# Reading an antibody interface with an SRPBCC family protein

The target is an SRPBCC family protein from Bacteroidota, or possibly one domain of it. The site spans several β-strands and adjoining loops, mixing hydrophobic and charged side chains.

Target sequence: MNIETNHQLINANQEEVYNFLMDMNNFKQLFPQDKIDNWESTKENCTMKVKSMGSFGLKRVASTANSLIYLDSYGKTPFKFTLNIFLSEKESNSCETYLVFEGDINPFMKMMIEKPLSDFFNSLVKRLAKIHL

Starting antibody Fv: VH: EVQLVQSGAEVKKPGESLKISCKGSGYISRFARIAWVRQMPGKGLEWMGMIYLVVSVARYSPSFQGQVTISADKSITTAYLQWSSLKASDTAMYYCARQTVKSGWALDYWGQGTLVTVSS VL: DIVMTQTPLSSPVTLGQPASISCRSSQSLLYSDGNNYLSWLQQRPGQPPRLLIYKASTRASGVPDRFSGSGAGTDFTLKISRVEAEDVGVYYCMQNLEEPYTFGGGTKVEIK

Here is the predicted structure of the unmutated complex.
Amino acid sequence: MNIETNHQLINANQEEVYNFLMDMNNFKQLFPQDKIDNWESTKENCTMKVKSMGSFGLKRVASTANSLIYLDSYGKTPFKFTLNIFLSEKESNSCETYLVFEGDINPFMKMMIEKPLSDFFNSLVKRLAKIHL
Amino acid sequence: EVQLVQSGAEVKKPGESLKISCKGSGYISRFARIAWVRQMPGKGLEWMGMIYLVVSVARYSPSFQGQVTISADKSITTAYLQWSSLKASDTAMYYCARQTVKSGWALDYWGQGTLVTVSS
Amino acid sequence: DIVMTQTPLSSPVTLGQPASISCRSSQSLLYSDGNNYLSWLQQRPGQPPRLLIYKASTRASGVPDRFSGSGAGTDFTLKISRVEAEDVGVYYCMQNLEEPYTFGGGTKVEIK
């Protein structure tokens, strides 16, 4: 199953957005608080319970400075996945950001979770745009 | 169709450097990892490490850490395996293979192999 | 490191007869998603390896249905229901649960 979010314009430069996202403690601000419980995080990973999907976690495994953050599924998850955060500079004070997800999800589960999961990731980029960096 | 095309066979002397290549063509996922696998003559397979192609970051098996360098060229989806100083014991067939989350990180597409012969 | 042990080392079989290859891991390959991260590879003489089975029992694209994988936890089996001449080669199991990824020692399938 593959998901690409809307490409969101952020009112911060590429380096500022990148540095914010490199500390995964900051990810808490990106998630809808009414849909998650049991948040735990470090600079390199986070875990939570997502009300519609169960346990969920992310671990940073690689990055390219200012342009890309490569995340894997982490901890107890209902499926394995990879999540990439792409950043590109649009103007000196703005950054285009989007997420690309690839998950190992059977066809039955895909039917149940694809839209909720797409909405969940799209809300992350929208929330990122609202954060004062 | 995914294809991995490796550079040709090499005959080298101990102490020489070498860099071999693995070029992907067709659909290469932005999430793909390119693994390097050694097969010594008449022996089994050994996972040497892999590279997260899109970010050009390598990870190594402990047995190969510091023995080789894995790198990539992001602009042409080519992965490399490199020795700074070859030993006779480096004589082997070297394969590249793709890993993705969809295949459970199995090695789902393989290059044709590059035979490296290191002899005096 | 997860150690993978294959048996037998060699499996001579008569054409049209079944073959069975065993693989054991030193740790459970079961992940919290309910999948067992074990794959099977075929290496025909003079050729690169080819993926047959992943996640213990899922056939890769283009693999004949005479190949089947089974097992869970630490014990896994590859079966060939009716061996054909093109099935000659060495078969490897591989764990895909955690780095470093590791292979079994291989099982040579031969026609007798």

All structures and binding outcomes here are computed; none was measured. H: and L: mark the binder's heavy and light chains, each numbered sequentially, and unprefixed residues are the target's. Each mutant is built on, and compared with, the best design so far: the reference.

## The heavy chain against the strands

H:Arg33 forms a salt bridge with Asp72, while H:Val55 touches Ala62, Ser63 and Leu68 and makes a backbone hydrogen bond to Thr64. What is H:R33V/H:V55N likely to do to binding?

Prediction: Likely diminish it greatly. The mutant cannot be placed reliably on the target. Valine cannot keep the salt bridge, a plausible cost, but either edit could be responsible.

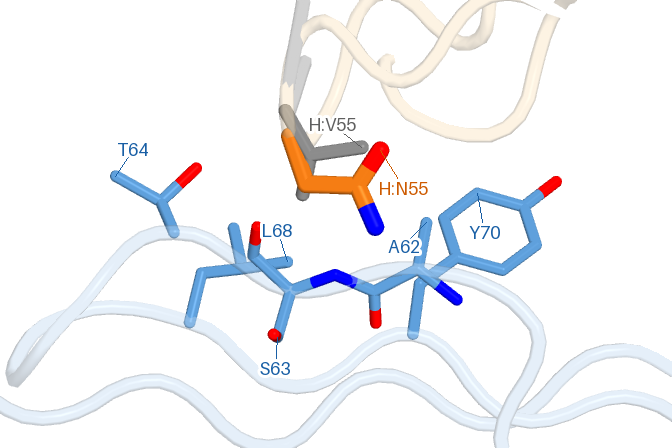
H:V55N, overlaid on the earlier pose near Ala62, Thr64 and Leu68, with the old side chain gray, the new orange and target residues blue. Only one of the repeated predictions is pictured each time, with dashes for its possible hydrogen bonds; some don't hold up in repeat predictions, and the text doesn't count them.

Is my colleague right that H:V55A, trimming that same valine beside Ala62, Ser63 and Leu68, weakens binding?

Prediction: No, modelled binding is far stronger, and this becomes the reference. Alanine gives up the packing but keeps the backbone bond to Thr64. A small side chain may let the loop settle more comfortably.

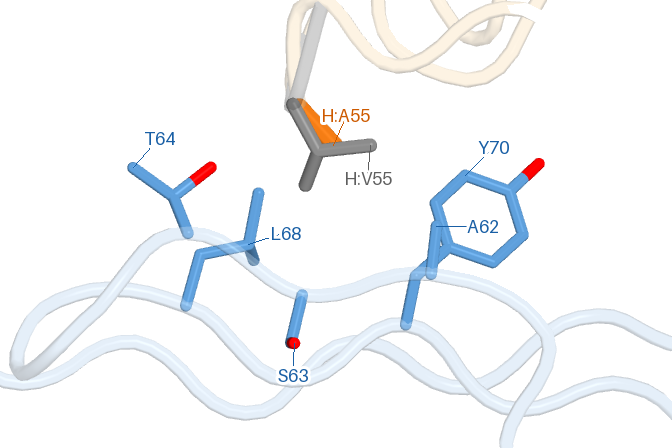
H:V55A beside Ala62, Ser63, Thr64 and Leu68.

I need a binder at least as good as the reference, where H:Ala55 only bonds to Thr64. Does H:A55I clear that bar?

Prediction: No, it falls short. Isoleucine keeps the bond and reaches Ala62, Leu68 and Tyr70, but H:Val54 loses Leu68 and Tyr70, and H:Phe31 loses Phe86. Bulk here seems to displace useful neighbours.

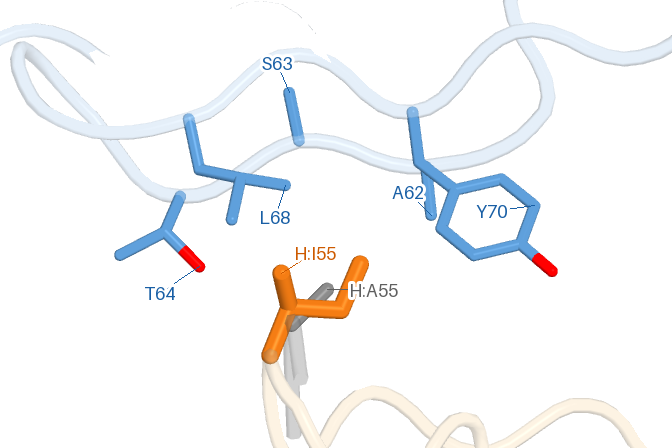
H:A55I beside Ala62, Thr64, Leu68 and Tyr70.

H:Arg30 rests against Phe86, and H:Val54 against Leu68, Tyr70 and Phe86. How is H:R30L/H:V54Q likely to affect binding?

Prediction: Likely diminish it. Both new residues only graze the target, and H:Phe31 loses Phe86 and its backbone bond to Tyr70. Polar glutamine may suit this hydrophobic patch poorly, though its effect is not isolated.

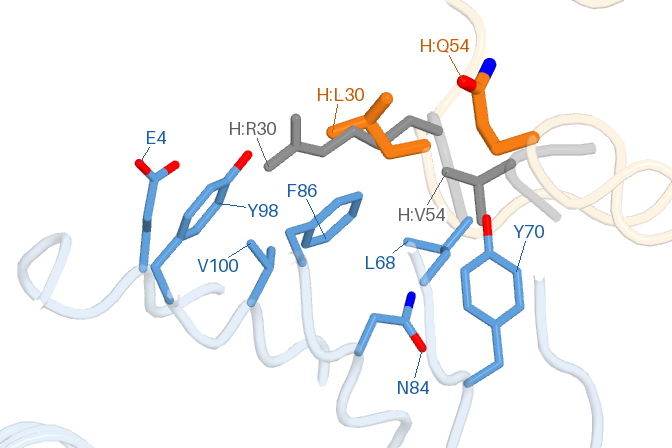
H:R30L/H:V54Q near Leu68, Tyr70 and Phe86.

## The hydrophobic patch and its polar surroundings

H:V54I/L:Y31W changes the valine on that patch and L:Tyr31, which lies against Lys80 and hydrogen-bonds to Thr77 and the Gly75 backbone. My colleague expects poorer binding. Do you agree?

Prediction: No, computed binding improves, and both edits are kept. H:Ile54 touches the same patch, perhaps filling it better. L:Trp31 retains Lys80 without the hydrogen bonds, and L:Asp33 no longer sits near the like-charged Asp104. Either edit could supply the gain.

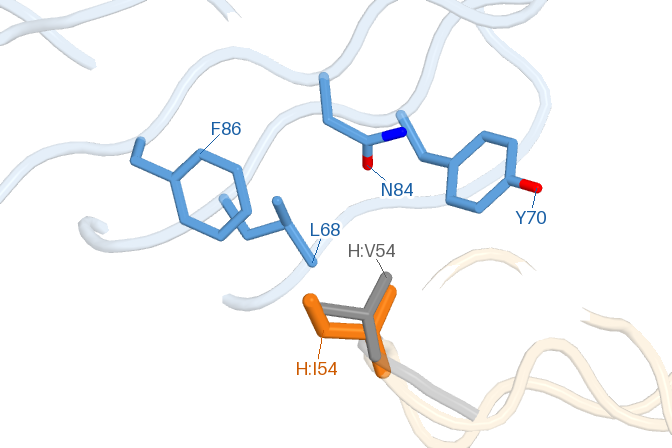
H:V54I among Leu68, Tyr70, Asn84 and Phe86.

H:Phe31 contacts Asn84, Phe86 and Val100, and its backbone bonds to Tyr70, as that of H:Ala55 does to Thr64. Does H:F31A/H:A55I at least match the reference?

Prediction: No, it falls far short. H:Ala31 keeps its bond but packs only against Thr82, while H:Ile55 gains packing and loses the Thr64 bond. Removing the ring probably compounds the cost already seen for this isoleucine.

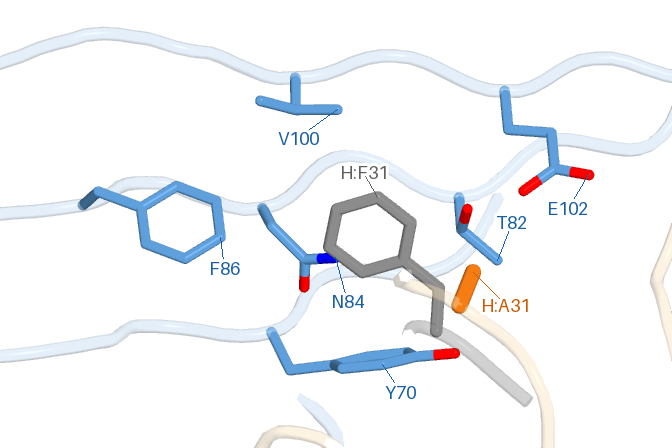
H:F31A near Tyr70, Thr82, Phe86 and Val100.

H:Lys102 hydrogen-bonds to Asn2 and leans on Glu102, whereas L:Asn36 has no lasting target contact. What should H:K102L/L:N36S do to binding?

Prediction: Likely enhance it, so both edits join the reference. Leucine keeps the Glu102 contact without the hydrogen bond, and serine makes no consistent contact. These contacts do not explain the gain.

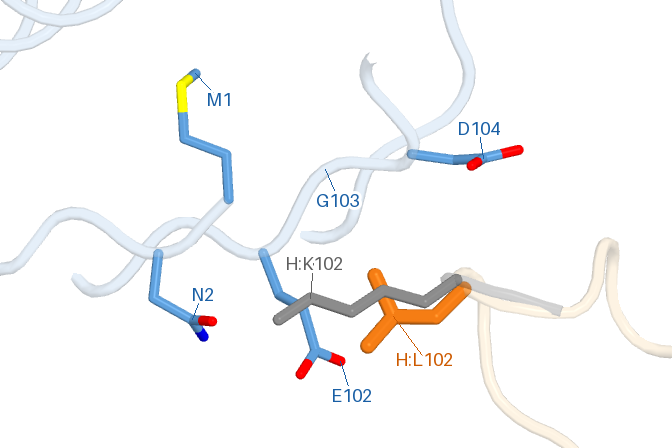
H:K102L near Asn2, Glu102 and Asp104.

L:Ser32 touches Lys76 and hydrogen-bonds to the Thr77 backbone. Is it true, as my colleague thinks, that L:S32I binds more poorly?

Prediction: Yes, much weaker binding is expected. Isoleucine still touches Lys76, but the bond disappears. The small serine hydroxyl probably anchors this target loop in a way that a hydrocarbon cannot.

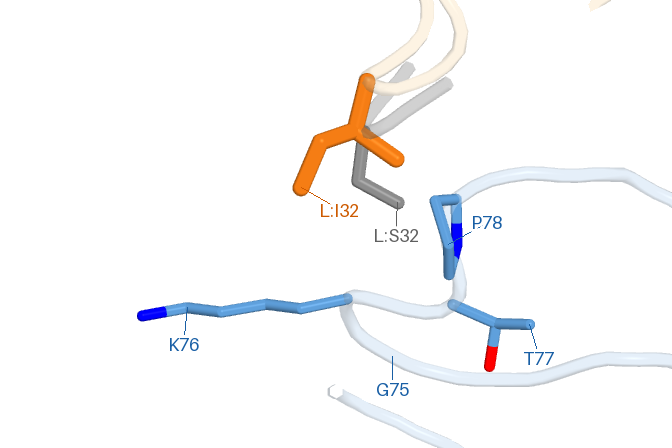
L:S32I beside Lys76 and Thr77.

H:Ile54 covers Leu68, Tyr70 and Phe86, and L:Trp31 lies against Lys80. Is H:I54D/L:W31Y at least as good as the reference?

Prediction: No, it is far worse. Tyrosine regains its hydrogen bonds, but aspartate merely brushes the target, and H:Phe31 loses Asn84, Phe86 and its Tyr70 bond. Since tyrosine served in earlier references, a charge on the hydrophobic patch is the likelier cause.

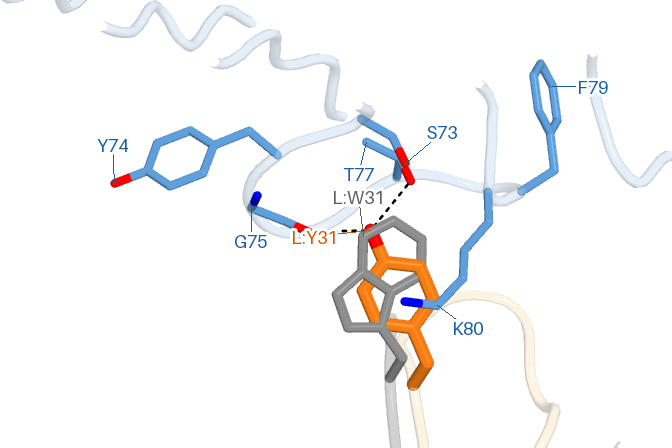
L:W31Y near Gly75, Thr77 and Lys80.

## In and around the first heavy-chain loop

H:Phe31 bonds to Tyr70 through its backbone and nestles among Tyr70, Asn84, Phe86, Val100 and Glu102. What is H:F31Q likely to do to binding?

Prediction: Likely diminish it. Glutamine keeps the Tyr70 bond and adds hydrogen bonds to Thr82 and Val100, yet loses Phe86 and Glu102. The new bonds apparently cannot repay the lost aromatic packing and the cost of stripping water from an amide.

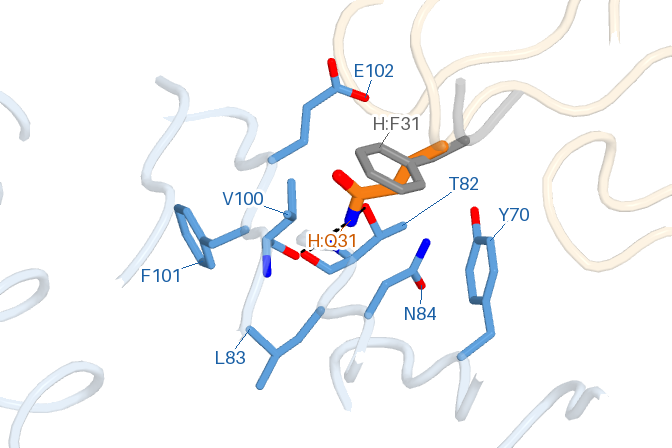
H:F31Q among Tyr70, Thr82, Asn84 and Val100.

H:Arg30 now only skims Phe86 and Tyr98, and H:Thr100 has no stable target contact. Is my colleague right to expect weaker binding from H:R30P/H:T100I?

Prediction: No, modelled binding is comparable, and the reference stays. Neither new residue engages the target steadily, suggesting that these positions contribute little directly.

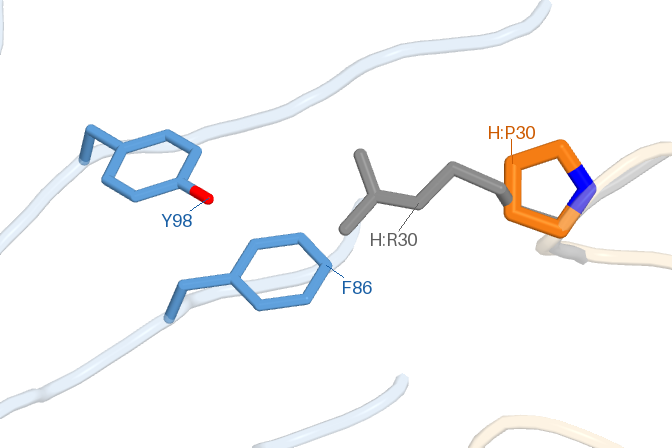
H:R30P near Phe86 and Tyr98.

## The third heavy-chain loop and the flanks

H:Tyr52 meets Val61, Ala62 and Tyr70, while H:Val101 meets Lys80, Phe81 and Glu102. Does H:Y52K/H:V101W measure up to the reference?

Prediction: No, it misses by a wide margin, and no dependable binding arrangement emerges. Losing the tyrosine ring, crowding in a tryptophan, or both could be responsible.

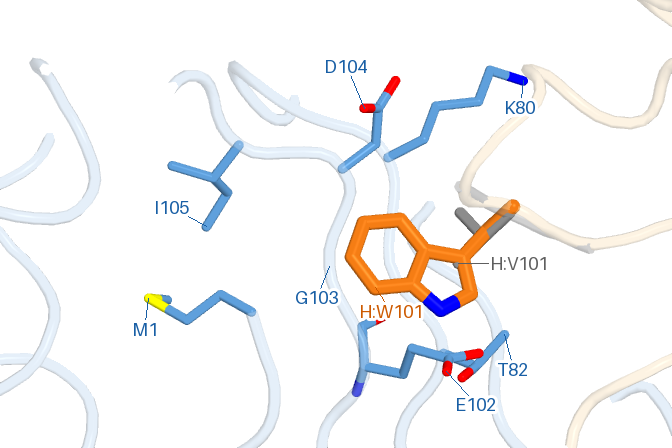
H:V101W, overlaid on the earlier pose near Lys80, Thr82 and Glu102.

H:Leu102 sits against Glu102, and H:Trp105 against Thr82. What would H:L102W/H:W105R do to binding?

Prediction: Likely diminish it sharply. H:Trp102 makes only glancing contact. H:Arg105 gains a salt bridge with Asp72 but approaches the positive Lys80, and H:Phe31 loses Asn84, Phe86 and its Tyr70 bond. Repulsion and disturbed packing may outweigh the new bridge.

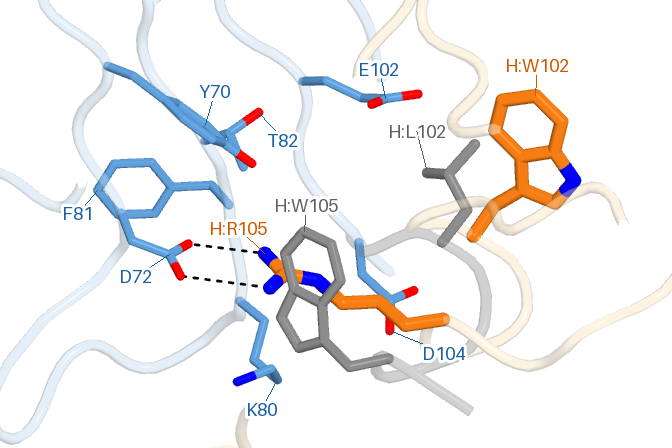
H:L102W/H:W105R near Asp72, Lys80, Thr82 and Glu102.

H:Tyr27 has no regular target partner, while L:Ser32 holds Lys76 and the Thr77 backbone. My colleague suspects that H:Y27L/L:S32D weakens binding. What is your opinion?

Prediction: Your colleague is right; computed binding is weaker. H:Leu27 remains unengaged, and aspartate touches Lys76 without the Thr77 bond. That loss is the likely cause, as with L:S32I, although an indirect heavy-chain effect remains possible.

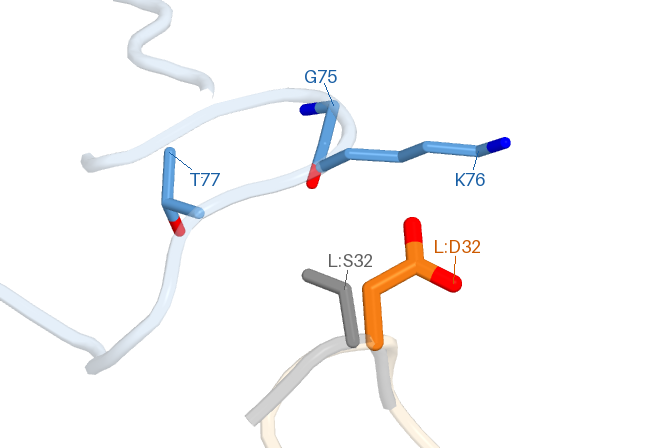
L:S32D beside Gly75, Lys76 and Thr77.

H:Ile54 spans Leu68, Tyr70 and Phe86, and H:Val57 touches Ala62. Does H:I54L/H:V57I clear the bar set by the reference?

Prediction: No, it falls far below. Leucine retains only Phe86, while H:Ile57 adds Ser63. H:Phe31 also loses Phe86, and H:Ala55 its Thr64 bond. Both edits preserve hydrophobicity, so shape probably matters at one or both positions.

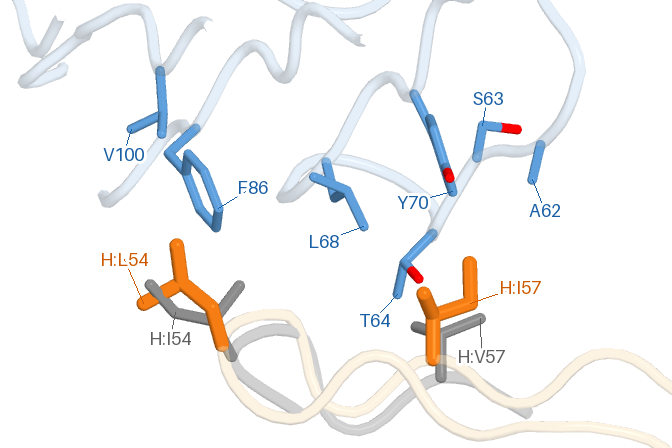
H:I54L/H:V57I near Ala62, Leu68, Tyr70 and Phe86, with the old binder overlaid on the new pose.

## The whole interface

The best design carries H:V54I/H:V55A/H:K102L/L:Y31W/L:N36S. It is predicted to bind far better than the starting antibody, with a confidently modelled interface.

Final sequence: VH: EVQLVQSGAEVKKPGESLKISCKGSGYISRFARIAWVRQMPGKGLEWMGMIYLIASVARYSPSFQGQVTISADKSITTAYLQWSSLKASDTAMYYCARQTVLSGWALDYWGQGTLVTVSS VL: DIVMTQTPLSSPVTLGQPASISCRSSQSLLWSDGNSYLSWLQQRPGQPPRLLIYKASTRASGVPDRFSGSGAGTDFTLKISRVEAEDVGVYYCMQNLEEPYTFGGGTKVEIK

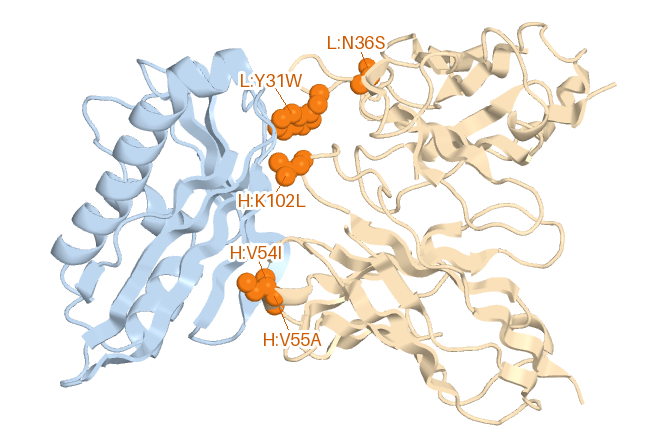
The final complex, with the target pale blue, the binder pale orange and side chains that differ from the start as orange spheres.

What does this target want? On the evidence of single edits, the predictions favor aromatic H:Phe31 against Tyr70, Phe86 and Val100, small H:Ala55 beside Thr64, and the hydroxyl of L:Ser32 at the Thr77 backbone.

Less certainly, because the edits come in pairs, they favor hydrophobic, β-branched H:Ile54 on the patch around Leu68, positive H:Arg33 opposite Asp72, aromatic H:Tyr52, H:Trp105 and L:Trp31, and aliphatic H:Val101 and H:Leu102.

They disfavor bulk at H:55, polarity or charge at H:54, and new contacts gained at the expense of the packing around H:Phe31.